# Editing a minibinder against a Bacillota MoaD/ThiS family protein

The target is a MoaD/ThiS family protein from Bacillota.

Target sequence: MISIELALFATLRIYNPNGESSEPFKMQVPEGSTVAYLLETLKIPPGESKQVFINSCRQELDYVLQEGERVAVFPPIAGG

Starting binder: QEEFRRMLLRLLEPESEAEFDRAADREIERLRRRGELRRMMDFLQRLADRFPPDSPFAEFVRFLNRMEPGSERAVRGLMSYLWLNRPFFRRLLQ

Here is the predicted structure of the unmutated complex.
């Protein structure tokens, strides 16, 4: 297991297991977990484009998470 | 301030992420050499202040400042965020 810090933004706040919020929270995932696996674990539907930043860097869904990384997940901005 | 606004507008023109990445990396290096990273972050913060505090952009600026206050990586990440949402930010920065 590895520990990451995660923040879910905008409409994704409802998937925060600690209550609807964009406050960062820590969670454990198996070593070797991808961003896609993380989203699946949180029950976030796969149908929307996701914008993922890990330690401030844009990453794809197949990125393999590392211990202590800080992850931010957004949907696209609506009404833009 | 107009220089930063125009730079960001230019960064929102590429349609491919590869072209954007090259342009953004060049601008980050230029800002670093000129000692302007903090001023650009301040500009981005002022832009974010025009939004409700619970808006995604305002929350992301706060998130990045908590992790790496005023860092090159934070500014670069915000450039990527703006580009990923470029239809909206092109209108905002006009």
């Amino acid at each position: 297991m590895i520990s990451i810090e995660l923040a879910l933004f905008a409409t994704l706040r409802i998937y925060n297991p600690n209550g609807e919020s964009s406050e960062p929270f820590k969670m454990q995932v198996p070593e070797g977990s991808t961003v896609a696996y993380l989203l699946e674990t949180l029950k976030i539907p796969p149908g929307e484009s996701k914008q993922v930043f890990i330690n401030s860097c844009r990453q794809e869904l197949d990125y393999v998470l590392q211990e202590g990384e800080r992850v931010a997940v957004f949907p696209p901005i609506a009404g833009g | 301030q107009e220089e930063f606004r125009r730079m960001l507008l230019r960064l929102l023109e590429p349609e491919s992420e590869a072209e954007f990445d090259r342009a953004a990396d060049r601008e980050i290096e230029r800002l670093r050499r000129r000692g302007e990273l903090r001023r650009m972050m301040d500009f981005l913060q002022r832009l974010a202040d025009r939004f409700p505090p619970d808006s995604p952009f305002a929350e992301f600026v706060r998130f990045l400042n908590r992790m790496e206050p005023g860092s090159e990586r934070a500014v670069r990440g915000l450039m990527s965020y703006l580009w990923l949402n470029r239809p909206f930010f092109r209108r905002l920065l006009q």

Every structure and outcome here is a computed prediction that has not been tested by experiment.

## Polar contacts around the target's Arg58 and Arg13

The first candidate, E17Q/R73K/R91A, is predicted to be deleterious. In the starting binder, Glu17 forms a salt bridge with the target's Arg58, Arg73 hydrogen-bonds to the backbone of the target's Asn55, and Arg91 rests against the target's Gly80. Glutamine cannot supply the charge for that bridge, but the model cannot place this binder reliably, so no single edit can be blamed.

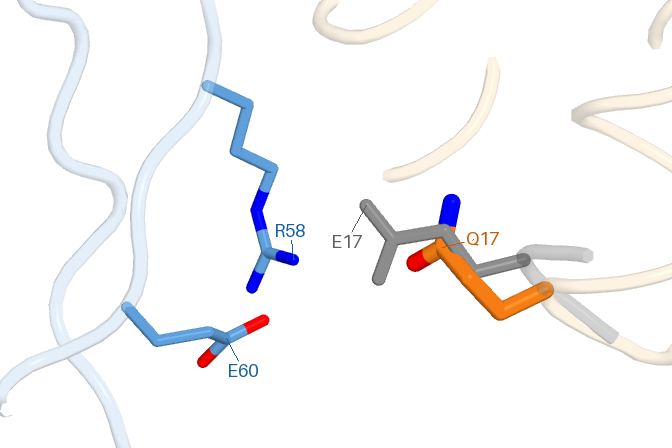
E17Q beside the target's Arg58 and Glu60, with the old side chain gray, the new one orange and target residues blue. Each close-up shows one of several predicted models, with close polar atoms joined by dashes; the text goes by what most predictions agree on, which may be fewer bonds.

E17K/E59D/R73I is also predicted to be deleterious, and its position on the target is uncertain too. The binder's Glu59 normally lies against the target's Phe9, pairs with its Arg13 and hydrogen-bonds to its Ser22. The shorter aspartate may not span those partners, while the binder's Lys17 would face a like charge in the target's Arg58. The starting design remains the parent, the best design so far.

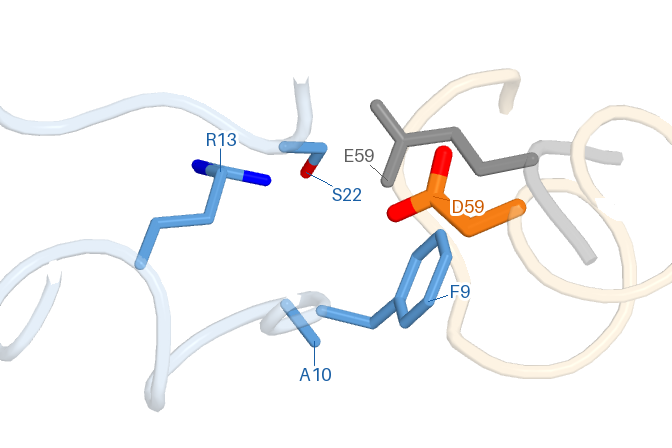
E59D with the target's Phe9, Ala10, Arg13 and Ser22.

## The target's aromatic patch and the binder's helix 5

For P56G, the prediction is strongly beneficial. The binder's Pro56, in helix 4, packs against the target's Ala10 and Phe74, whereas glycine only grazes these and Phe9. The binder's Phe63 and Leu64 give up some packing as well. In exchange, new hydrogen bonds link the backbone of the binder's Asp54 to the target's Arg13, and the binder's Glu59 to the backbone of the target's Ala10. Removing the rigid ring probably lets this stretch settle into a better fit. P56G joins the parent.

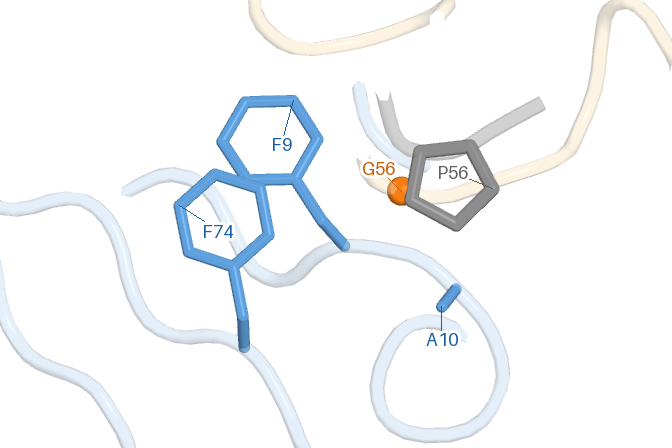
P56G with the target's Phe9, Ala10 and Phe74.

Y81F is predicted to be deleterious. Either ring at this helix 5 position packs against the target's Phe53, Phe74 and Ile77, so the contacts do not show why the tyrosine hydroxyl is preferred.

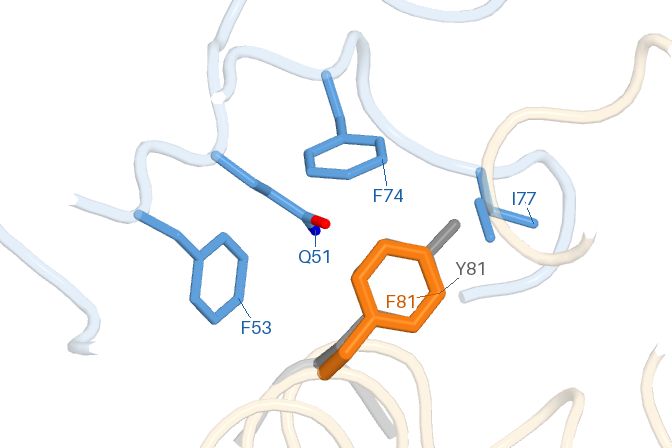
Y81F with the target's Gln51, Phe53, Phe74 and Ile77.

Farther along the helix, R91V also comes out as deleterious in the model. Neither the parent's Arg91 nor the valine holds a steady contact with the target. The cost may lie within the binder, since valine branches close to the backbone and suits helices poorly.

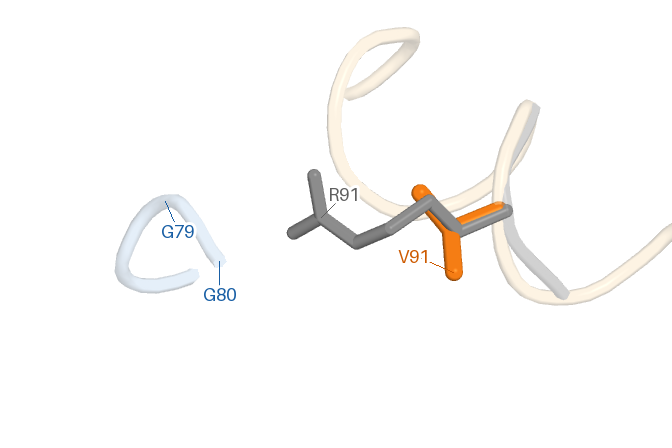
R91V near the target's Gly79 and Gly80.

E17D/D54W/R91S is predicted to be strongly deleterious. The binder's Asp17 keeps its negative charge but hardly reaches the target's Arg58, and the salt bridge disappears. The binder's Trp54 retains the backbone hydrogen bond to the target's Arg13, and Ser91 has no lasting contact. The lost bridge is a plausible cause, though the other edits may contribute.

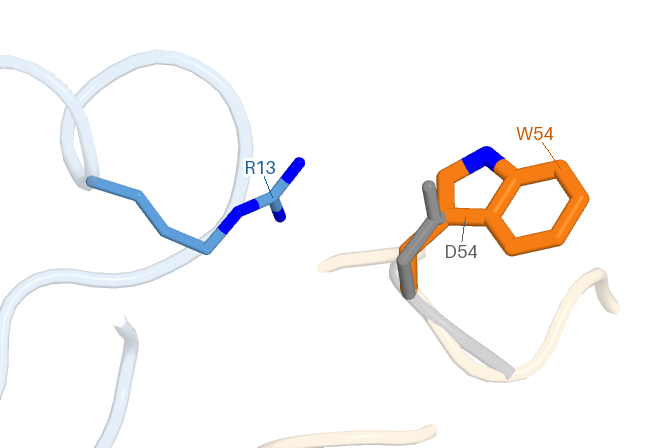
D54W beside the target's Arg13.

## The charged edge at the target's Glu5 and Arg70

The model predicts M67R/P87G to be beneficial. The binder's Met67, in helix 4, simply packs against the target's Arg70. Arginine forms a salt bridge with the target's Glu5, although it also brings positive charge close to Arg70. In the binder's helix 5, Pro87 only brushes the target's Gly80, and glycine has no steady partner. The new bridge is an appealing explanation, but removing a proline from a helix could matter too. Both edits are carried forward.

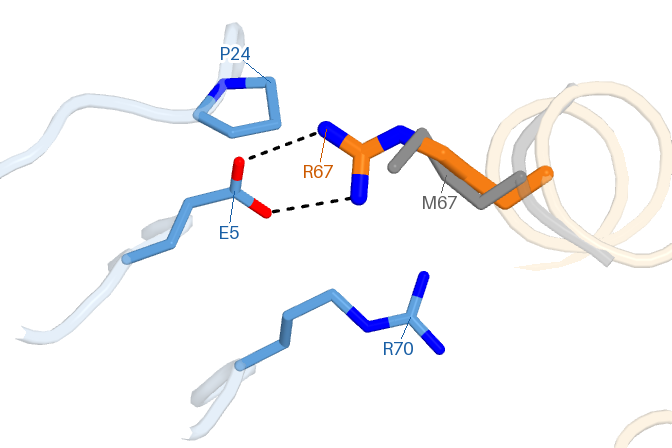
M67R with the target's Glu5, Pro24 and Arg70.

E68D/R91A is predicted to be deleterious. From a loop, the parent's Glu68 hydrogen-bonds to the target's Ser56 and forms a salt bridge with its Arg70. Aspartate, one carbon shorter, keeps neither, which suggests that reach matters as well as charge. The binder's Ala91 also loses a faint touch with the target's Gly79.

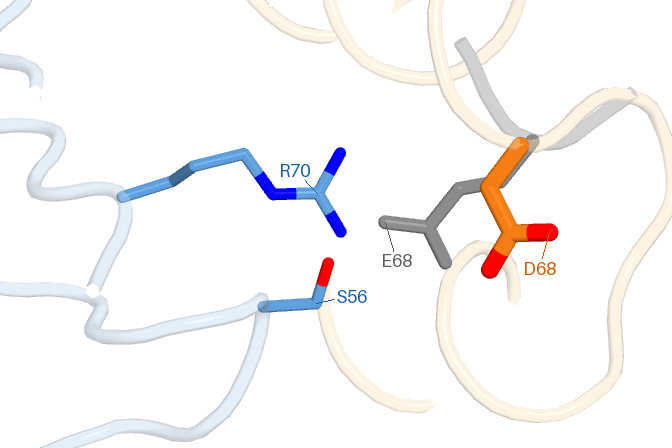
E68D with the target's Ser56 and Arg70.

## Around the target's Phe9

A deleterious effect is predicted for D54W/E59S. The binder's Ser59 still packs on the target's Phe9, but loses glutamate's salt bridge to the target's Arg13 and its hydrogen bonds to Ser22 and the Ala10 backbone. The binder's Trp54 now just skims the target's Ala10 and Arg13, without the backbone hydrogen bond. Much of the polar network at this end is gone.

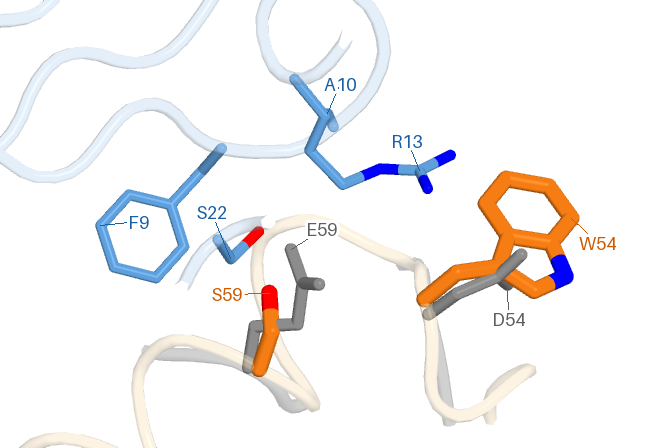
E59S and D54W with the target's Phe9, Ala10, Arg13 and Ser22.

E17K/E59Q is predicted to be strongly deleterious, and the model finds no dependable placement for it. The edits remove the binder's negative charges opposite the target's Arg58 and Arg13. Glutamine has glutamate's length but cannot form a salt bridge, and lysine would be expected to repel arginine. Their separate costs are unknown.

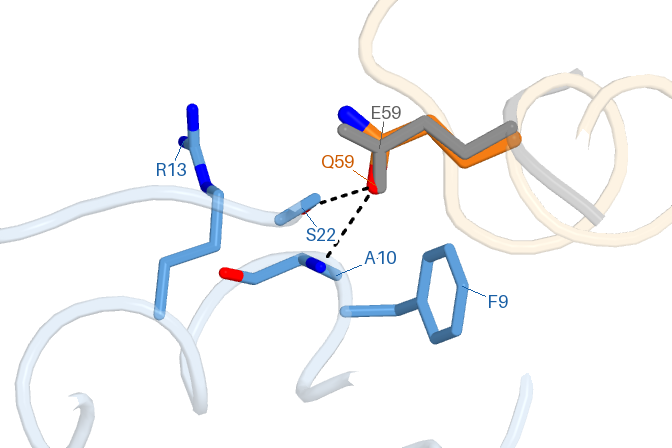
E59Q with the target's Phe9, Ala10, Arg13 and Ser22.

With G56F/R91S, the prediction is again strongly deleterious, with no trustworthy arrangement of the complex. The parent's Gly56 lightly touches the target's Phe9, Ala10 and Phe74, and its Arg91 grazes the target's Gly79. A phenyl ring may crowd a spot where glycine already does better than proline, although the serine's share cannot be separated out.

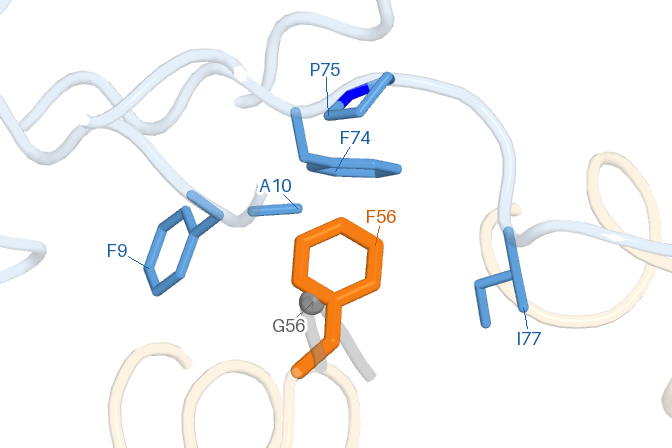
G56F with the target's Phe9, Ala10, Phe74, Pro75 and Ile77.

## The rim of the interface and beyond

F63D/F88Y/L92F is predicted to be beneficial. The binder's Asp63 keeps phenylalanine's contact with the target's Phe9 but loses the one with Pro24. The binder's Tyr88 packs on the target's Ile77 as Phe88 does, while position 92 has no steady contact before or after. The binder's Tyr81 also stops packing on the target's Ile77. These contacts do not explain the gain, and no edit can claim it alone. All three enter the parent.

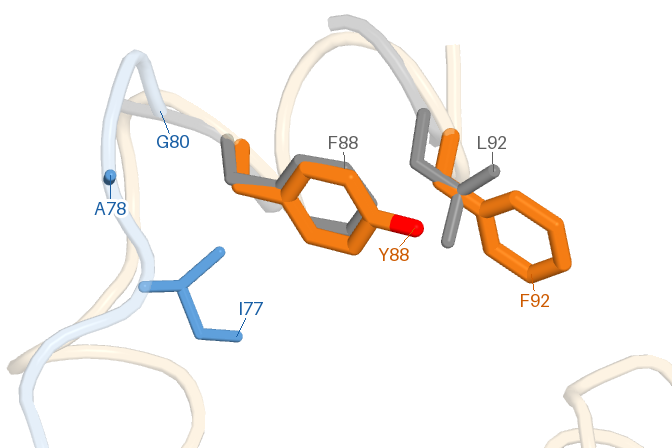
F88Y and L92F near the target's Ile77, Ala78 and Gly80.

E36R/F51L is predicted to be neutral. The binder's position 36, in helix 3, and position 51, in a loop, make no lasting contact with the target in either form, which fits the lack of effect. The parent stays as it is.

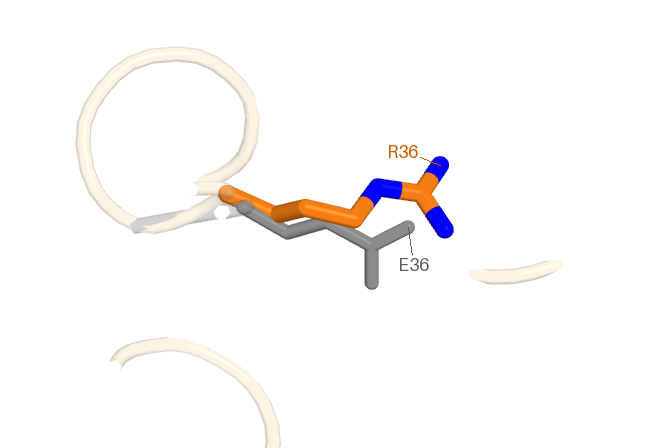
E36R, with no target residue close enough to be drawn.

## Packing near the target's Phe53 and Phe74

The prediction for F60I/G77L is strongly deleterious. The parent's Phe60 packs on the target's Phe53 and Phe74, while isoleucine meets Phe9 and Phe74 instead. The binder's Gly77 scarcely touches the target's Phe53 and Ser56, whereas leucine presses against both, plus Ala72 and Phe74.

The whole binder shifts. Its Asp63 and Arg67 gain hydrogen bonds to the target's Ser22, and its Leu64 reaches the target's Phe9. However, its Asp54 loses the bond to the target's Arg13, and its Glu59 loses contact with the target's Phe9 and Ala10 backbone. The added bulk at position 77 may push the binder out of register, though the lost ring at position 60 could also be responsible.

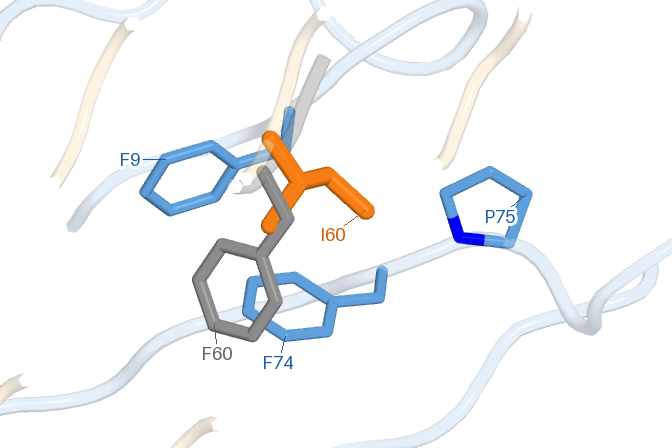
F60I with the target's Phe9, Phe74 and Pro75, the old binder laid onto the new pose.

S80A comes out neutral in the prediction and is not kept. The binder's Ser80 packs against the target's Arg58, and alanine makes only glancing contact with that residue and the target's Phe53. The hydroxyl appears to contribute little.

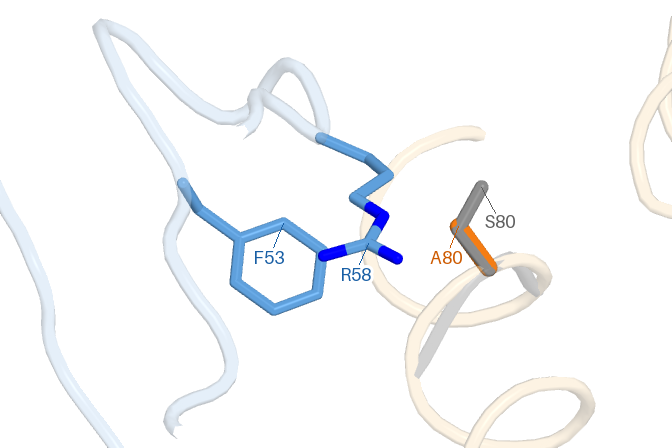
S80A with the target's Phe53 and Arg58.

## Back at the target's Glu5

R67W is predicted to be deleterious. The binder's Trp67 packs against the target's Glu5 and Arg70, but cannot make arginine's salt bridge to Glu5. That bridge seems to be worth more than a large ring, even with a like charge nearby.

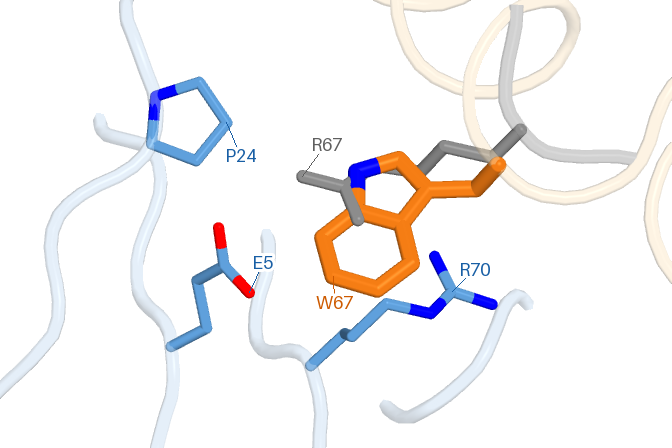
R67W with the target's Glu5, Pro24 and Arg70.

## What this target wants

The best design carries P56G/F63D/M67R/P87G/F88Y/L92F. It is predicted to be far better than the starting binder, and its interface is modelled with confidence.

Final binder: QEEFRRMLLRLLEPESEAEFDRAADREIERLRRRGELRRMMDFLQRLADRFPPDSGFAEFVRDLNRREPGSERAVRGLMSYLWLNRGYFRRFLQ

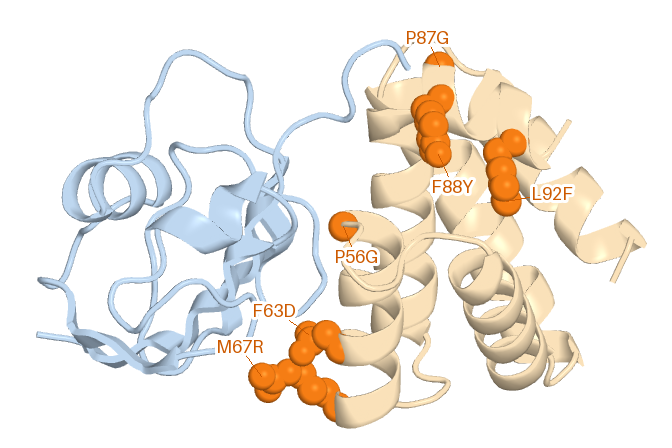
The final complex, with the target pale blue, the binder pale orange and side chains that differ from the start as orange spheres.

The predictions favor a hydrophobic center. The binder's Phe60 and Tyr81 cover the target's Phe53 and Phe74, with tyrosine preferred over phenylalanine at 81. Alongside them, the binder's Leu84 packs on the target's Gln51, Phe53 and Arg58, and its Tyr88 and Phe89 meet the target's Ile77. Glycine is favored at binder position 56 and, less certainly, at 77.

Around that center, the predictions favor long, charged side chains. The binder's Glu17, Glu59 and Glu68 pair with the target's Arg58, Arg13 and Arg70, respectively, and its Arg67 pairs with the target's Glu5. Hydrogen bonds from the binder's Asp54 backbone, Arg73 and Asn85 complete the rim.

The predictions argue against shortening, neutralizing or reversing those glutamates, and against bulk at binder positions 56 and 77, although that evidence comes from combined edits. They also favor keeping the binder's Arg91: it has little contact with the target, yet every candidate that replaces it fares worse.